# Nanobody variants against a Sphingobium DUF3168 protein

A proline sits where a loop turns into a helix on our target, the DUF3168 domain-containing protein from Sphingobium. Our binder, a nanobody, is modelled against that corner and the strands beside it. Every structure and binding effect we discuss is computed, and none is measured.

Here is the target: MSAEVTVRAAAIAALREDTVLMDGLNGLFDGQPVRASVPYAVVGECLASDWGGKGLDGRELRLSISLHDAGETPGRLAMLLGRIEPVVQAADGGEGWRIVGVRLIRSRLVKARDRDGWQAVVDYRLRVVREG

And here is the starting nanobody: QVQLVETGGGLVQPGGSLRLSCTASGFTVRDNYMNWVRQAPGKGLEWLSSIVPNTDFTLYADSVKGRFTISRDNAKNTLYLQMNSLQPDDTAVYFCAKTKLTKESVRYDYWGQGTQVTVSS

Modelled complex:
């Protein structure tokens, strides 16, 4: 199985297993949902490229996660982002892959088009190697 | 009793700097989601910045990003806003505010009385 599929699935599983995070969300979705009640998270695309040197079968992945909320302030999104970070940092790579590095490479908070909407997007760079 | 008191406002020339302070009593700044908001004459409230409890995670509105810095001093139970490169359209009353989070709502529950910042050429 490709690294981006396996590692993305492992990241989703790790997020769903974290009770503090999941108690704060109405849902965590694998791709964009048809309908969702705020606050919710979406695990987006996971893009891959080759990484590593000779003799190392590695990939560099970009994993996108978005959070969606409403209210007067983006405070709940900020709290949820603060919880997502350690979960992603500690995630395993799933079967056949080992995560050897995780780095937040982009975060952005935007006021959504409606008056009370907030959206945050974070991109993580994961470096993974094939394991047995 | 919960109280928030803002200080540090004043008159400043364009390009100048000010540091606002917000001293809290009745709750611990470190353990709460804290915010700076402002209200310019004849306008509604504008959220500027937030700091997440027990972390260094901060958020900024695009209008102030790169110019303003939110911080806190836990020993003094005080929130700060360092404002640099001030311009006339930063003229407003500045408030610190505490966010109340429930499963049903995300809103401000306590405010200070505000401190006036005037940027005048």
């Amino acid at each position: 199985m490709s690294a981006e599929v396996t590692v993305r699935a492992a990241a989703i599983a790790a997020l769903r297993e974290d009770t503090v995070l999941m108690d704060g969300l109405n849902g965590l979705f694998d791709g964009q949902p048809v309908r969702a009640s705020v606050p919710y998270a979406v695990v987006g695309e996971c893009l891959a490229s080759d990484w590593g040197g000779k003799g190392l079968d590695g990939r560099e992945l970009r994993l996108s996660i978005s959070l969606h909320d409403a209210g007067e302030t983006p405070g709940r999104l900020a709290m949820l982002l603060g919880r997502i970070e350690p979960v992603v940092q500690a995630a395993d790579g799933g079967e056949g892959w080992r995560i050897v590095g995780v780095r937040l490479i982009r975060s952005r908070l935007v006021k959504a088009r409606d008056r009370d909407g907030w959206q945050a997007v974070v991109d993580y760079r994961l470096r993974v190697v094939r394991e047995g | 009793q919960v109280q928030l008191v803002e200080t540090g406002g004043g008159l400043v020339q364009p390009g100048g700097s000010l540091r606002l302070s917000c001293t809290a009593s009745g709750f611990t700044v470190r353990d709460n989601y804290m915010n700076w908001v402002r209200q310019a004459p004849g306008k509604g409230l504008e959220w500027l910045s937030s700091i997440v409890p027990n972390t260094d995670f901060t958020l900024y509105a695009d209008s102030v990003k790169g110019r303003f810095t939110i911080s806190r001093d836990n020993a003094k139970n005080t929130l700060y806003l360092q404002m640099n490169s001030l311009q006339p359209d930063d003229t407003a009353v500045y408030f610190c505010a505490k966010t109340k989070l429930t499963k049903e709502s995300v809103r401000y529950d306590y405010w200070g009385q505000g401190t006036q910042v005037t940027v005048s050429s």

We number each chain sequentially, without an antibody numbering scheme. At the outset, the binder's framework Trp47 rests against that proline, Pro74, and against target Leu109 and Trp118. The binder's CDR1 and CDR2 loops meet the helix around Ala78, Met79 and Leu81, while CDR3 reaches target Glu72, Thr73 and Arg76. Each step is compared with the parent sequence, the best design so far.

Step 1. We mutate binder Tyr33 to Ala in CDR1 and Tyr108 to Trp in CDR3, and predicted affinity is essentially unchanged. In a shifted pose, Ala33 still touches target Met79 and adds Ala78. Trp108 keeps target Thr73, but both it and binder Val106 lose their hydrogen bonds to Glu72. New packing elsewhere may offset those losses. The parent sequence stays.

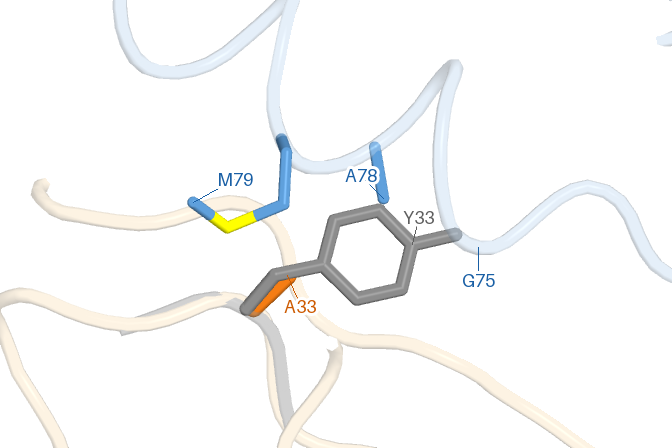
Tyr33 to Ala near target Gly75, Ala78 and Met79, with the old binder laid onto the new pose, the old side chain gray, the new one orange and target residues blue. Each close-up shows one of several predicted models, with close polar atoms joined by dashes; the text follows the consensus of the predictions, so the two can differ.

Step 2. Changing binder Thr99 to Asn in CDR3 is predicted to impair binding. Threonine only grazes target Thr73, yet with asparagine the nanobody cannot be placed reliably. Polarity alone may not be enough here.

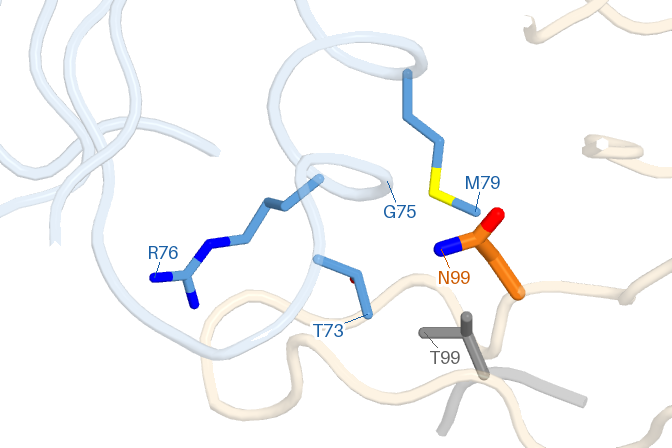
Thr99 to Asn beside target Thr73, Gly75, Arg76 and Met79.

Step 3. With Thr99 to Ala, predicted affinity is lower. Again, the light touch on target Thr73 gives way to an uncertain pose. Perhaps this spot suits threonine's combination of a hydroxyl and a compact branch, which neither replacement offers. We keep Thr99.

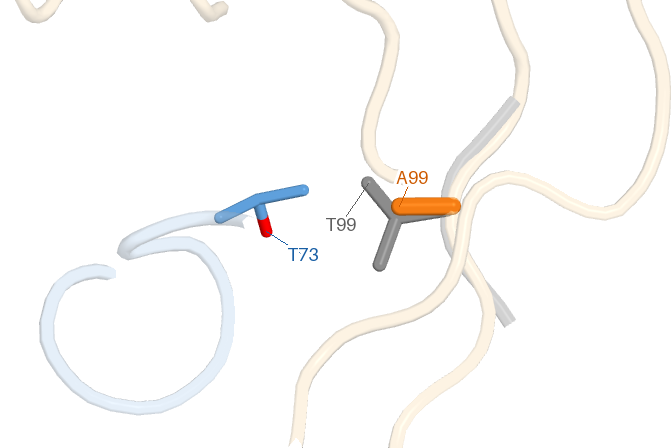
Thr99 to Ala, laid onto the parent's pose beside target Thr73.

Step 4. We pair binder Tyr33 to Phe with Leu101 to Val in CDR3, and the modelled interface improves. Phe33, lacking the hydroxyl, keeps target Met79 and adds Gly75. Where Leu101 lay against target Arg76 and Met79, the shorter valine just brushes Arg76. Binder Thr99 also gains a hydrogen bond to target Thr73. Trimming may let the loops settle closer, though we cannot credit either mutation alone. Both go forward.

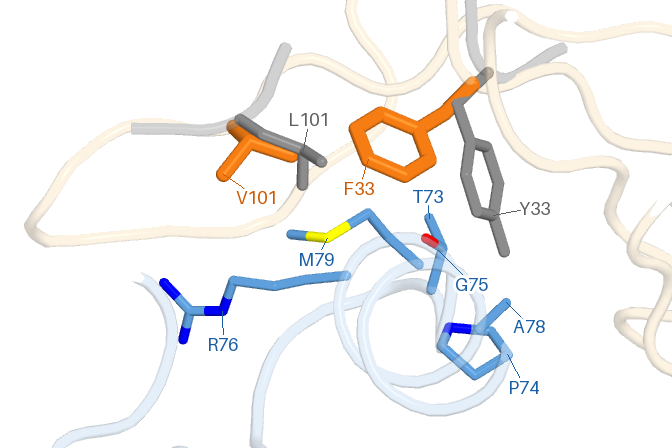
Tyr33 to Phe and Leu101 to Val, with target Thr73, Gly75, Arg76 and Met79.

Step 5. The modelled interface deteriorates when we mutate binder Asn35 to Ser in CDR1. Asparagine makes a glancing contact with target Thr73; serine has no consistent partner, and the nanobody sits differently. So faint a contact hardly explains the result. Asn35 stays.

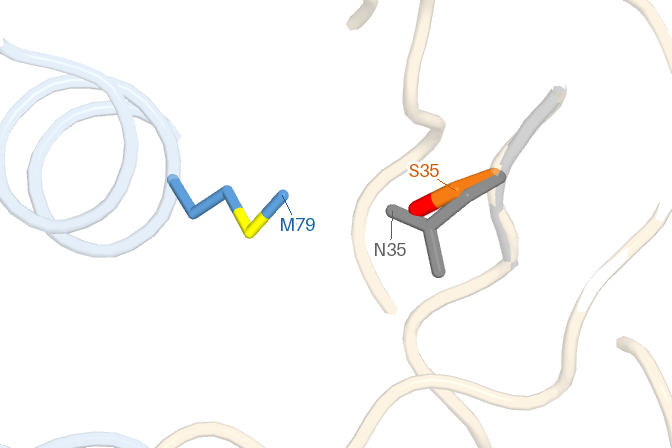
Asn35 to Ser with target Met79, the old binder laid onto the new pose.

Step 6. Taking binder Phe33 to Val is predicted to improve binding. Valine covers the same target residues, Gly75 and Met79, suggesting that a compact hydrophobic group is enough for this face of the helix. Elsewhere, binder Leu59 trades target Pro74 for Leu81, binder Phe57 loses Ala78, and binder Asp62 gains a salt bridge to target Arg108. Val33 joins the parent sequence.

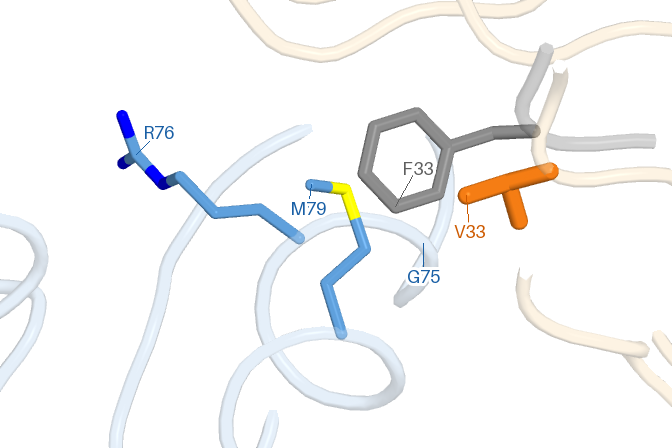
Phe33 to Val beside target Gly75, Arg76 and Met79.

Step 7. For binder Thr99 to Tyr, predicted affinity is much lower. Tyrosine retains the hydrogen bond to target Thr73 and the contact with Gly75, but no longer packs against Thr73. The pose shifts, breaking the bonds from binder Asp62 and Lys65 to target Arg108 and Ser107. Making room for the ring plausibly costs these distant contacts, and threonine stays.

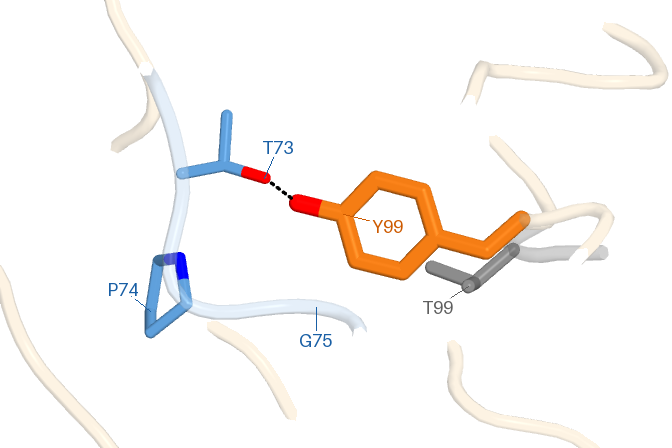
Thr99 to Tyr near target Thr73, Pro74 and Gly75, the old binder laid onto the new pose.

Step 8. We change binder Ser50 to Asp in CDR2, and predicted affinity is higher. Serine skims target Pro74 and Ala78; aspartate adds an equally light touch on Gly75, while binder Val106 loses contact with target Thr73. A negative charge can suit the start of a helix, but the contacts themselves offer no clear explanation. We carry Asp50 forward.

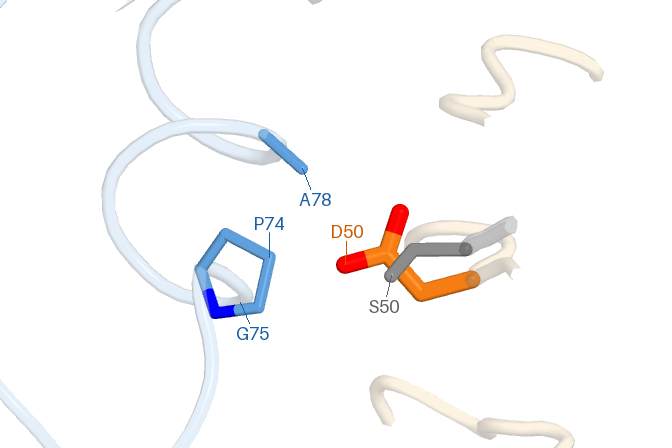
Ser50 to Asp beside target Pro74, Gly75 and Ala78.

Step 9. Together, binder Phe57 to Asn in CDR2 and Arg107 to Lys in CDR3 are predicted to impair binding severely. In the parent, Phe57 covers target Ala78, Leu81 and Gly82, and Arg107 leans on Glu72. The variant finds no dependable pose. A small amide seems a poor match for that nonpolar patch, but the two effects cannot be separated. Neither mutation is kept.

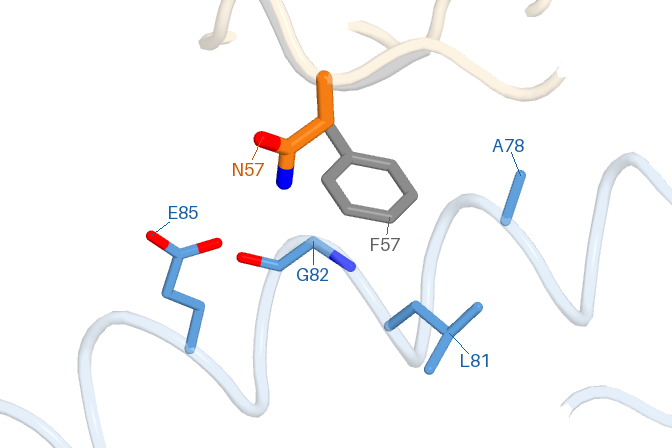
Phe57 to Asn, laid onto the parent's pose near target Ala78, Leu81, Gly82 and Glu85.

Step 10. With binder Val106 to Tyr in CDR3, the modelled interface deteriorates sharply. Valine lies against target Arg76 and forms a backbone-to-backbone hydrogen bond with Glu72. Tyrosine keeps Arg76 and adds Gly75, but loses that bond. Binder Thr99 also loses its bond to Thr73, and Val101 its contact with Arg76. The ring may push CDR3 out of register, and we retain valine.

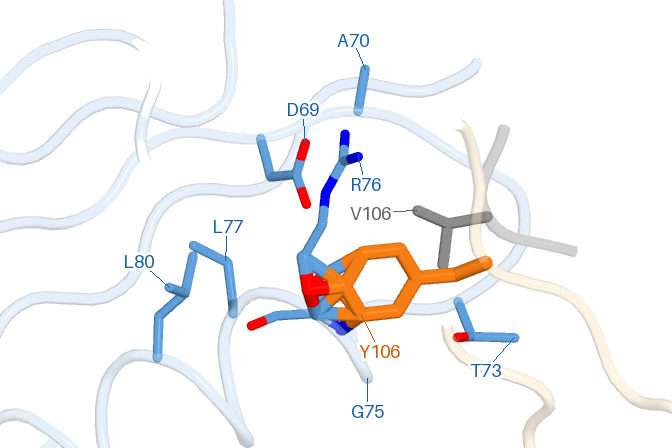
Val106 to Tyr among target Asp69, Thr73, Gly75 and Arg76.

Step 11. Predicted affinity is far lower after we mutate binder Val52 to Tyr in CDR2. Valine nestles against target Ala78 and Met79, whereas the tyrosine variant has no convincing placement. There is probably too little room against the helix for a ring. Val52 remains.

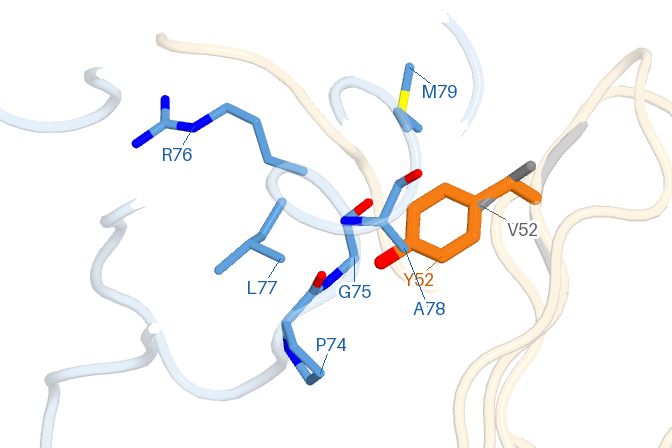
Val52 to Tyr, laid onto the parent's pose along target Pro74 through Met79.

Step 12. Binder Phe57 to Ser is predicted to impair binding greatly. The ring that spanned target Ala78, Leu81 and Gly82 is gone, and no reliable pose emerges. This time the mutation stands alone, supporting the idea that the patch needs broad hydrophobic cover. Phe57 stays.

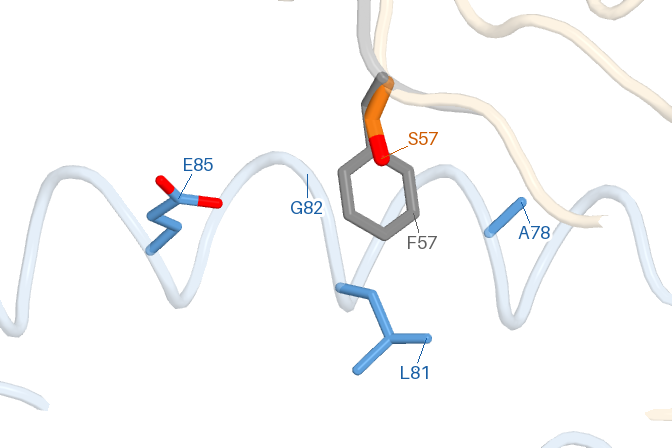
Phe57 to Ser, laid onto the parent's pose near target Ala78, Leu81 and Gly82.

Step 13. We take binder Val106 to Trp, and predicted affinity is much lower. Valine's contacts with target Glu72 and Arg76 give way to an unresolved binding mode. As with tyrosine, excess bulk is the likely trouble, and the parent sequence stands.

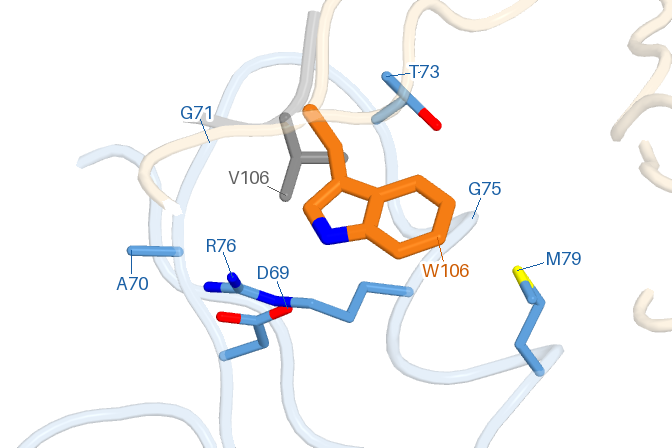
Val106 to Trp among target Asp69, Gly71, Thr73 and Arg76.

Step 14. Mutating binder Thr102 to Ile in CDR3 makes the modelled interface deteriorate badly. Threonine bonds to target Arg76 through its backbone, which isoleucine could do in principle, yet the variant cannot be positioned with confidence. The side chain may help shape the loop, although the contacts do not show this. We keep Thr102.

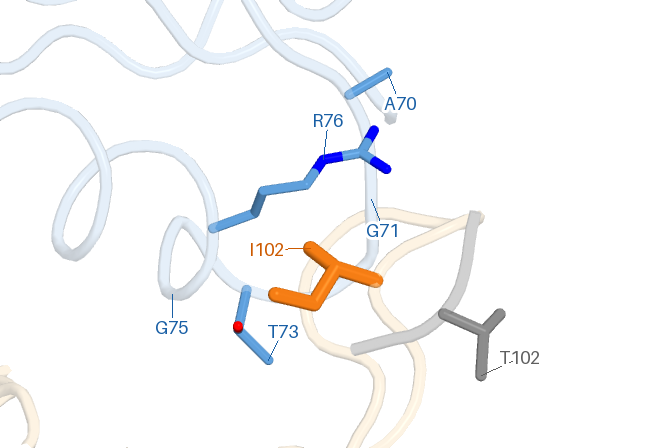
Thr102 to Ile, laid onto the parent's pose near target Thr73, Gly75 and Arg76.

Step 15. Combining binder Asp50 to Ser with Val106 to Asn is predicted to impair binding. Ser50 gives up the faint contact with target Gly75. Asn106 preserves valine's contacts and adds hydrogen bonds to target Asp69, Ala70, Thr73 and Arg76. Binder Lys103 gains bonds too, but Thr99 loses its bond to target Thr73. More hydrogen bonds, then, need not mean a better prediction. Since step 8 is also undone, we cannot blame asparagine alone. Neither mutation goes forward.

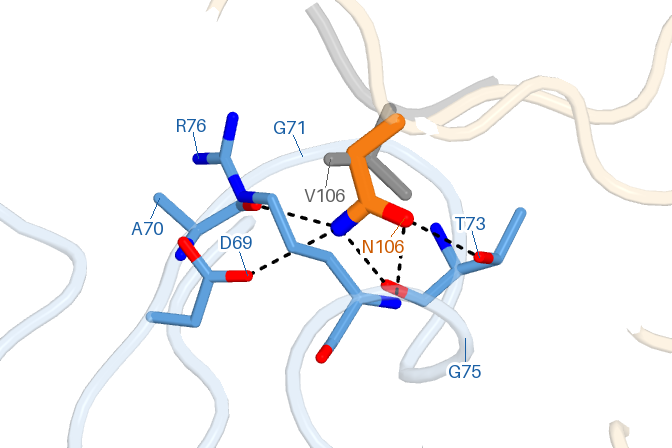
Val106 to Asn among target Asp69, Ala70, Thr73 and Arg76.

Step 16. With binder Phe57 to Tyr and Thr99 to Pro, predicted affinity is far lower. The parent's Phe57 covers target Ala78, Leu81 and Gly82, and its Thr99 bonds to Thr73; the variant has no trustworthy pose. Proline removes a hydroxyl and constrains the backbone, while tyrosine brings a hydroxyl to a nonpolar patch. Either could be responsible, and we keep neither.

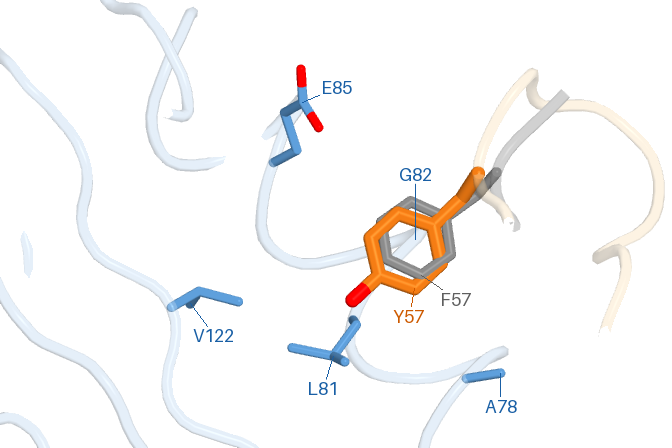
Phe57 to Tyr, laid onto the parent's pose near target Ala78, Leu81, Gly82 and Glu85.

Our best design is therefore the one from step 8, which differs from the start by Tyr33 to Val, Ser50 to Asp and Leu101 to Val. Its predicted binding is far better than the start's, and its interface is modelled with moderate confidence.

Here is its sequence: QVQLVETGGGLVQPGGSLRLSCTASGFTVRDNVMNWVRQAPGKGLEWLSDIVPNTDFTLYADSVKGRFTISRDNAKNTLYLQMNSLQPDDTAVYFCAKTKVTKESVRYDYWGQGTQVTVSS

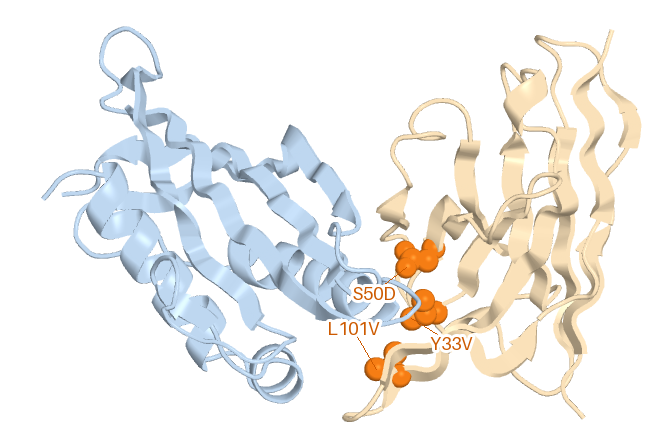
The whole final complex, with the target pale blue, the binder pale orange and side chains that differ from the start as orange spheres.

So what does this target want? Along its helix, the predictions favor hydrophobic side chains of fitting size: binder Val33 and Val52 against Met79, and Phe57 across Ala78, Leu81 and Gly82. Binder Trp47 and Leu59, never varied here, extend that surface to target Leu109. Aspartate is preferred to serine at binder position 50.

Around target Glu72, Thr73 and Arg76, the predictions favor compact CDR3 residues: Thr99 for its hydrogen bond, Thr102 and Val106 with their backbone bonds, and Val101, though its support comes only from a paired mutation. Binder Arg107 and Tyr108 complete the contact with Glu72. The predictions argue against aromatic rings at binder positions 52, 99 and 106, small polar residues at 57, and the replacements tried for Asn35, Thr99 and Thr102, however modest their contacts look.